Q: What chemical problem does this site pose for a binder?

A: The target, a PqqD family peptide modification chaperone from Allosaccharopolyspora coralli, offers a strand edge flanked by greasy patches and polar groups. A binder has to cover the nonpolar surface while giving partners to the hydrogen-bonding groups it buries. All structures and binding effects here come from computation, not measurement.

Q: The target sequence is: MKVNLCRHVTHSAFPDGSAVLLDGKAGRYWQLNETGNLMLKHLLSGQSATETARLMGSELPVSPAQLEHDLAILITQLESANLVRRKK

The starting minibinder, our first baseline, is: KLYFNVYEIRMEDLDEDEEEENKSFLTRFLSDVFRALKRKIKEGEDEDIDEEAERYVKEKAKKLGLSESSTKILIEILKYFVEKAKKKQ

In silico complex, binder last:
């Protein structure tokens, strides 16, 4: 399962590793912390949630199972906010 | 407990935050600028407040070494919240 940003959404990162998602149609702004931004960057690059969890688990003191759980929740939250859409 | 955090940025996040060490860069930056401008709005010095907001963000962003694209996004977000603050007067 892979995701793309919705067409109306801009992603911008900041020096602390956090990011903002700007919904240009709704005029709404969403913030991701460093971990959430790293997750999103991997997903947007075309990596699956499973691949992303494996890669992040090698860099963080967090199990891949916990990361995969978190990734599924992140995708659901971003999708519910109309910020990303699932890709075939 | 989730290892990530995502939330919509709202005006109350800029005014009231008891957990400063947990604030992101964006929230801290906007809170600092918004508080300075809000004081001017309340004192009736709101003529050209949008231009002053842009100038203040550019100055602070330059001191922090932010990219031009990041600076433009911060200006856009700040102007949005300044407009919301004007309507609450």
């Amino acid at each position: 399962m892979k995701v793309n940003l919705c067409r109306h959404v801009t992603h911008s990162a900041f020096p602390d590793g956090s990011a903002v998602l700007l919904d240009g149609k709704a005029g709404r702004y969403w913030q991701l912390n460093e971990t959430g931004n790293l997750m999103l960057k991997h997903l947007l690059s075309g990596q699956s949630a499973t691949e992303t969890a494996r890669l992040m688990g090698s860099e963080l003191p967090v199990s891949p199972a916990q990361l995969e759980h978190d990734l599924a929740i992140l995708i659901t939250q971003l999708e519910s906010a109309n910020l990303v859409r699932r890709k075939k | 407990k989730l290892y990530f955090n995502v939330y919509e940025i709202r005006m109350e996040d800029l005014d009231e935050d008891e957990e400063e060490e947990n604030k992101s860069f964006l929230t801290r930056f906007l809170s600092d600028v918004f508080r300075a401008l809000k004081r001017k709005i309340k004192e009736g010095e709101d003529e050209d407040i949008d231009e002053e907001a842009e100038r203040y963000v550019k100055e602070k962003a330059k001191k922090l070494g932010l990219s031009e694209s990041s600076t433009k996004i911060l200006i856009e977000i700040l102007k949005y919240f300044v407009e919301k603050a004007k309507k609450k007067q």

Would N5E hurt the binder's grip on the target?

A: No, predicted binding holds steady, so the baseline stays. In this binder loop, both asparagine and glutamate touch target N33 and hydrogen-bond to it through the backbone, which probably makes the side chain secondary.

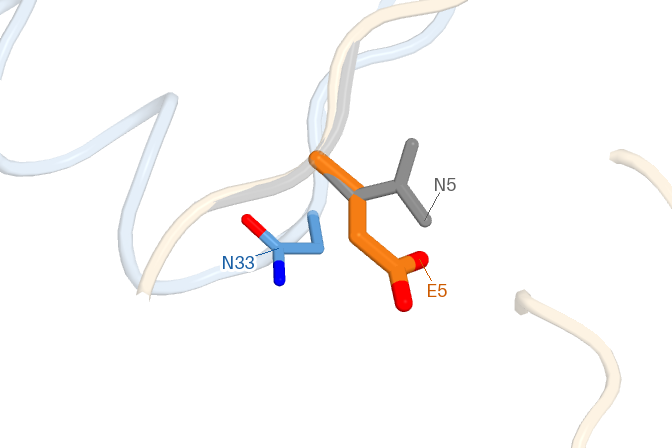
Binder edit N5E beside target N33, with the old side chain gray, the new one orange and target residues blue. Dashes in these pictures mark polar contacts in a single prediction; the text counts only contacts that most of the models share.

Q: What is your best estimate for S24E: does it strengthen, weaken or preserve binding?

A: It weakens it greatly, by this estimate, and is dropped. Binder loop residue S24 hydrogen-bonds to target Q31, whereas the variant cannot be placed reliably at all. A small hydroxyl may suit this spot better than a long, charged side chain.

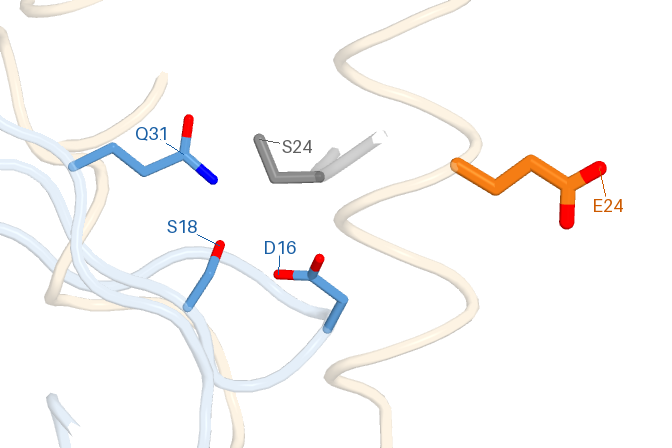
S24E near target D16, S18 and Q31, with the variant laid onto the earlier design's pose.

Q: Is the variant with V6F and S70Q a stronger or weaker binder than the baseline?

A: Stronger, as predicted, and it becomes the baseline. On the binder's strand, V6 touches target L32 and Q77; phenylalanine also reaches W30, L74, L78 and L83, apparently filling a hydrophobic pocket. In the binder's fourth helix, Q70 keeps serine's contact with target F14 and adds a hydrogen bond to the A13 backbone. Either edit could be responsible.

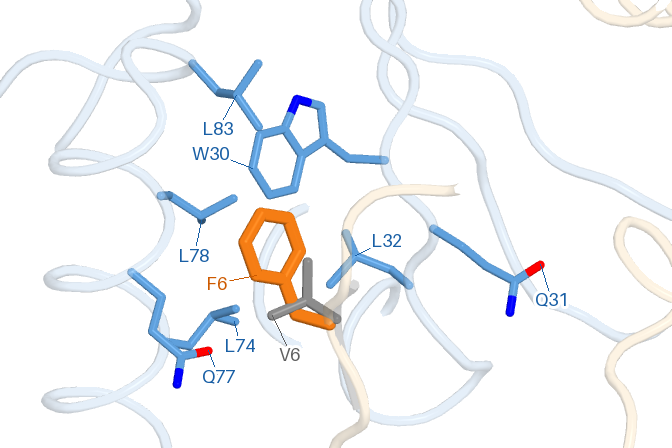
V6F among target W30, L32, L74, Q77, L78 and L83.

Q: Would Y7K with L74I loosen the binder's hold?

A: No, the pair is expected to tighten it, and both carry forward. On the strand, K7 gives up tyrosine's side-chain hydrogen bond to target Q31 but keeps the backbone pairing. In the fourth helix, binder I74 rests against target F14, as leucine does. These contacts do not explain the gain.

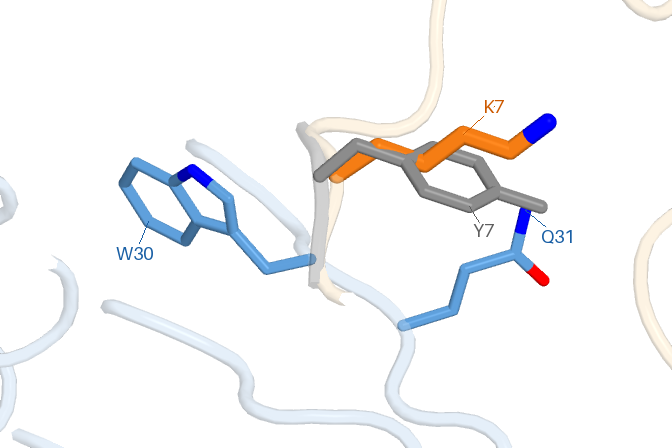
Y7K beside target W30 and Q31.

Q: How do you estimate I74F with Y80F affects binding?

A: Predicted binding falls sharply, so the baseline stands. Both fourth-helix positions keep their target partners, F14 for 74 and Y29 for 80. However, binder F25 loses its contact with target F14 and its backbone hydrogen bond to D16. A bulkier residue at 74 may disturb that neighborhood, though the lost hydroxyl at 80 could also matter.

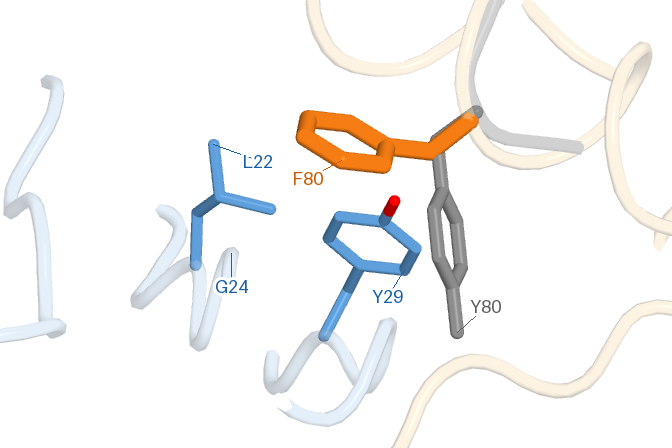
Y80F near target L22, G24 and Y29, with the old binder laid onto the new pose.

Q: On this baseline, is N5E stronger or weaker?

A: Neither; it is modelled about on par and is not kept. The backbone bonds to target N33 persist. Binder Y80 gains a hydrogen bond to the target G27 backbone, without evident benefit.

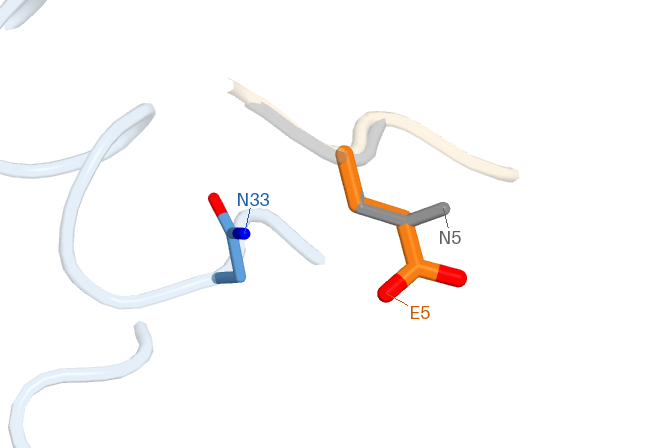
N5E next to target N33.

Q: Would S24A with E76A hurt the grip?

A: Yes, badly, in the prediction, and both are discarded. Alanine at binder 24 cannot make serine's hydrogen bond to target Q31. In the fourth helix, position 76 trades target Y29 for V20, while binder E68 approaches the like-charged target D16, suggesting a shifted pose. Losing the serine is a plausible cause, though this pair cannot isolate it.

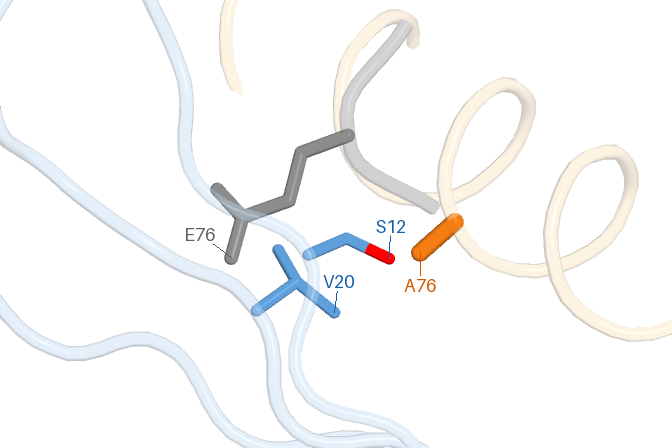
E76A near target S12 and V20, with the old binder laid onto the new pose.

Q: Does L26F with E76V strengthen, weaken or preserve binding?

A: It weakens it, by this estimate, so neither is adopted. In the binder's second helix, F26 meets the same target residues as leucine, F14 and V20, so its bulk finds no new partner. Binder V76 loses glutamate's contact with target Y29 and only grazes L22. Crowding at 26 or the loss at 76 might be to blame.

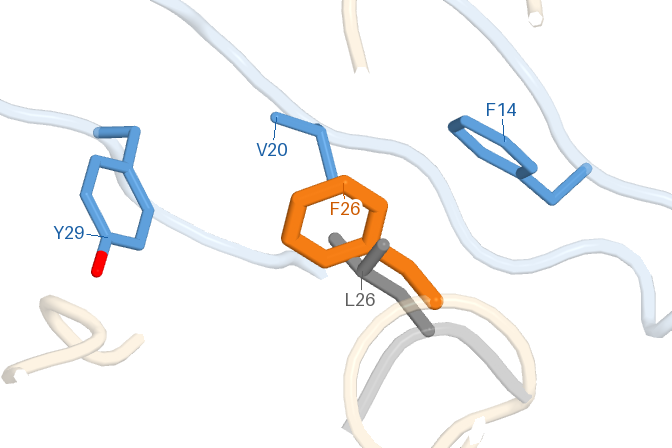
L26F beside target F14, V20 and Y29.

Q: Is L26A a stronger or weaker binder than the baseline?

A: Stronger, by prediction, and it is the new baseline. Alanine still touches target F14 but gives up V20. Meanwhile, binder N22 and S24 gain backbone hydrogen bonds to target Q31. A smaller side chain may let the preceding loop settle closer, which also fits the poorer showing of the F26 variant.

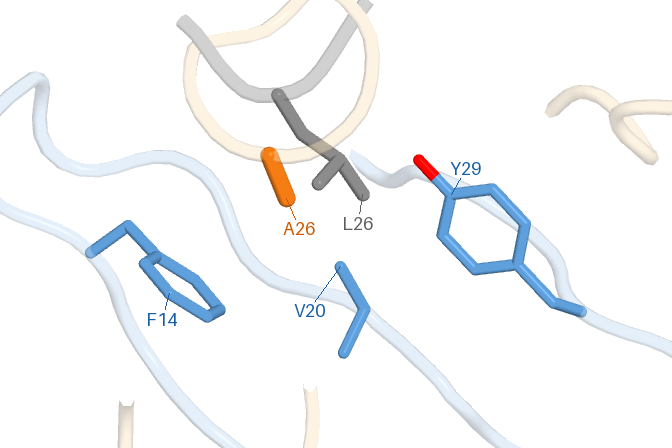
L26A beside target F14, V20 and Y29.

Q: Would K7E with Y80K cost the binder any grip?

A: No, computed binding is about level, and the baseline is unchanged. Binder E7 keeps the backbone pairing with target Q31 and adds a side-chain hydrogen bond. Binder Y80 lies against target L22, G24 and G27 and bonds to the G24 backbone; lysine contacts Y29 instead. The effects may cancel, or both positions may be tolerant.

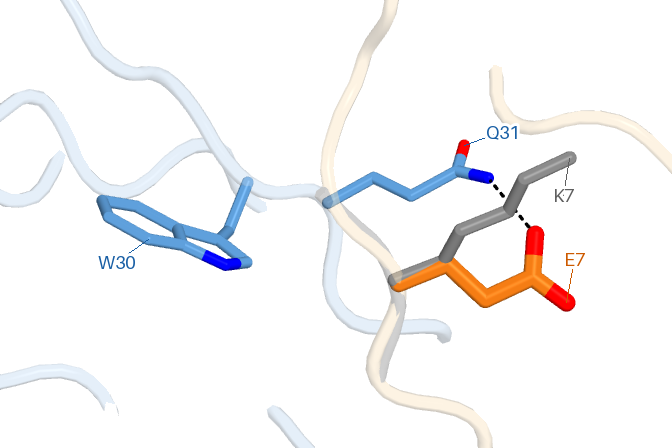
K7E beside target W30 and Q31.

Q: What is your estimate for F4Y with I74Q?

A: A large predicted weakening, so both are dropped. Binder loop residue F4 nestles among target T35, M39, D70, I73, L74 and Q77. Tyrosine hydrogen-bonds to target Q77 and the L74 backbone but loses I73. Binder Q74 still meets target F14, now with a polar amide. Both edits bring polar groups to greasy surfaces, where shedding water may cost more than new bonds repay.

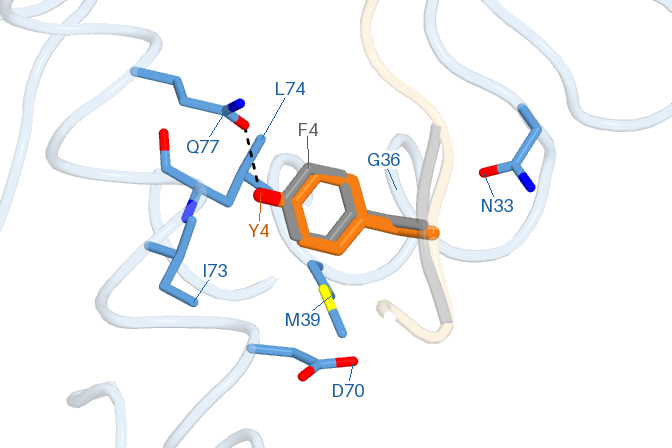
F4Y among target M39, D70, I73, L74 and Q77.

Q: Does I73T make a stronger or weaker binder?

A: Stronger, as modelled, and it joins the baseline. In the fourth helix, binder I73 touches target T10, S12, F14 and L22. Threonine lets go of T10, keeps the others and hydrogen-bonds to S12. It seems to suit this mixed patch by offering a methyl for nonpolar contact and a hydroxyl for the serine.

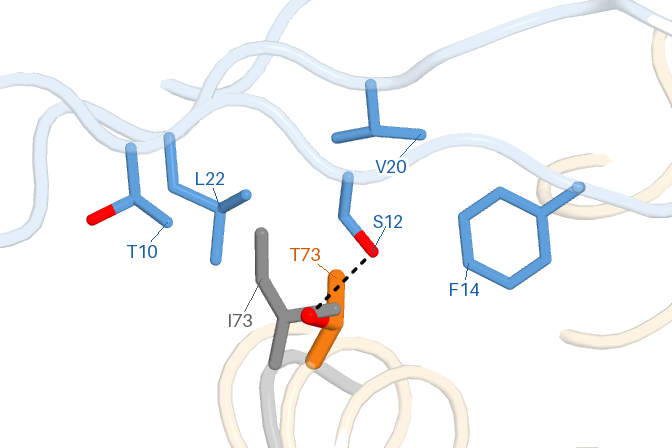
I73T among target T10, S12, F14, V20 and L22.

Q: With that threonine in place, would N5E hurt binding?

A: No, it is again expected to hold steady, and N5 stays. Contacts with target N33 are unchanged, while binder S24 loses its backbone hydrogen bond to target Q31 at no clear cost.

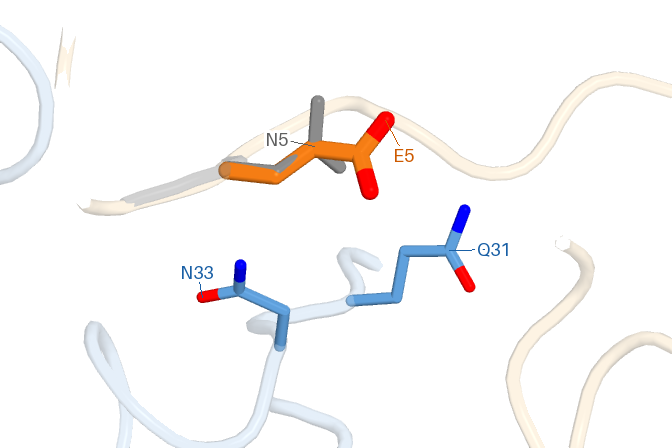
N5E near target Q31 and N33.

Q: Do you estimate that Y3E with N5Y strengthens, weakens or preserves binding?

A: Preserves it, by this estimate, leaving the baseline as it is. Binder loop residue Y3 makes backbone hydrogen bonds to target T35 and D70 and touches V62 and Q66; glutamate replaces all this with a backbone bond to N33. Binder Y5 keeps the bonds to target N33 and adds contact with Q31. Binder L2 moves from target I73 to P61 and V62, so the chain's tip seems able to rearrange.

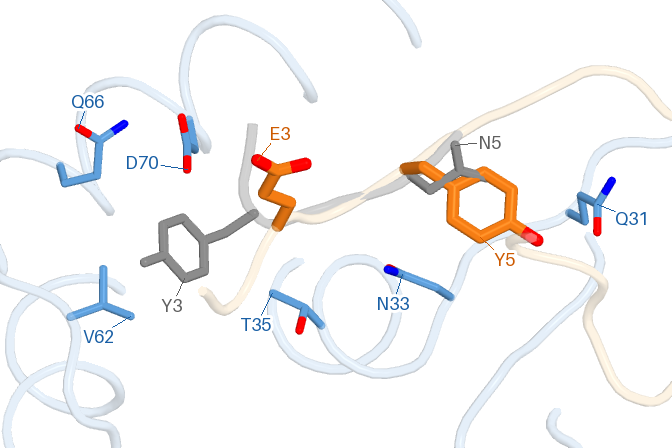
N5Y and Y3E near target Q31, N33, T35, V62, Q66 and D70.

Q: Is the variant with F6Y and I74E stronger or weaker?

A: Far weaker, in the prediction, and it is set aside. Binder Y6 gains a hydrogen bond to target W30 but loses contact with target L74. Binder E74 puts a carboxylate where isoleucine meets target F14. Burying either the hydroxyl or the charge could be costly, and the pair does not tell us which.

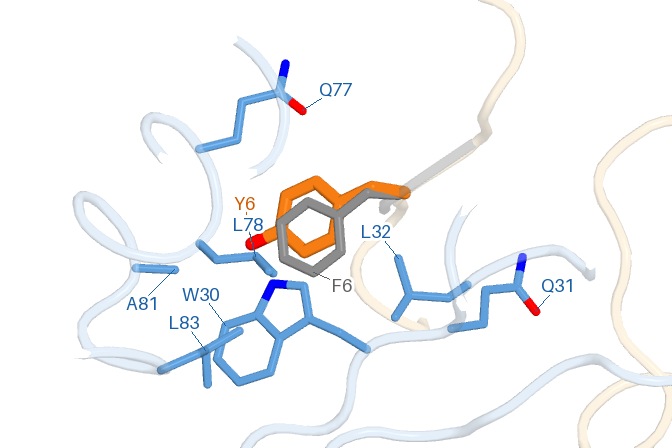
F6Y among target W30, L32, Q77, L78 and L83.

Q: Would Y3F with N22L hurt the binder's grip?

A: Yes, the predicted loss is severe, and neither is kept. In the baseline, binder Y3 lies by target T35, V62, Q66 and D70, and binder loop residue N22 only brushes target Q31. The variant has no dependable pose, so contacts cannot explain the result. Since position 3 accepts glutamate in another pairing, a disturbed loop at 22 is one possibility.

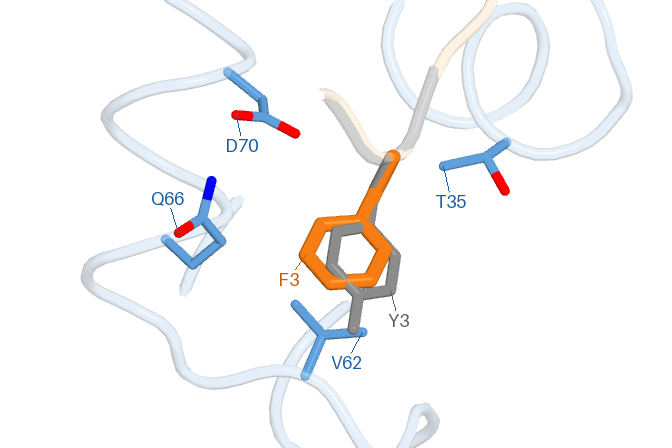
Y3F near target T35, V62, Q66 and D70.

Q: What is your best estimate for F25L?

A: It weakens binding, by this estimate, so F25 stays. In the binder's second helix, phenylalanine spans target F14, P15 and D16. Leucine retains the contact and backbone hydrogen bond with D16 but loses F14 and P15. The broad ring is probably needed to cover them.

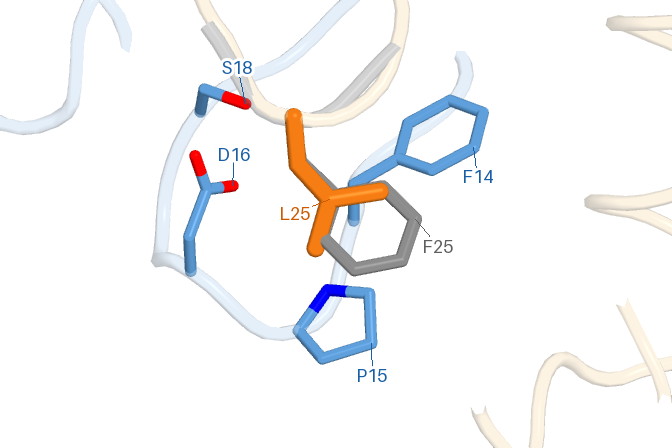
F25L beside target F14, P15, D16 and S18.

Q: Which design is best overall?

A: The baseline reached with I73T, which also carries V6F, S70Q, Y7K, L74I and L26A. It is predicted to bind far better than the start, with a confidently modelled interface.

Its sequence is: KLYFNFKEIRMEDLDEDEEEENKSFATRFLSDVFRALKRKIKEGEDEDIDEEAERYVKEKAKKLGLSESQTKTIIEILKYFVEKAKKKQ

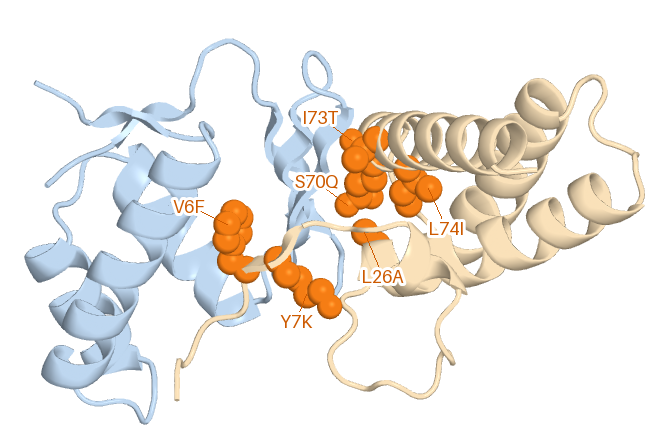
The whole final complex, with the target pale blue, the binder pale orange and side chains that differ from the start as orange spheres.

Q: So what does this target want from a binder?

A: The predictions favor backbone pairing from binder positions 5, 7 and 9 to target N33, Q31 and Y29, with latitude in the side chains at 5 and 7. Alongside, they favor phenylalanine at binder 4, against the target's helices, and at 6, in the pocket by target W30 and L32.

Around target F14, they favor an aromatic ring at binder 25, a small residue at 26 and a branched hydrophobic one at 74. Polar groups do best with a partner at hand: binder S24 with target Q31, T73 with target S12, and possibly Q70 with the target A13 backbone.

They argue against replacing binder S24 or F25. More tentatively, because the evidence comes from paired edits, they disfavor tyrosine at 4 or 6, bulk at 26, leucine at 22, and aromatic, polar or charged residues at 74. An extra hydrogen bond alone does not ensure better predicted binding.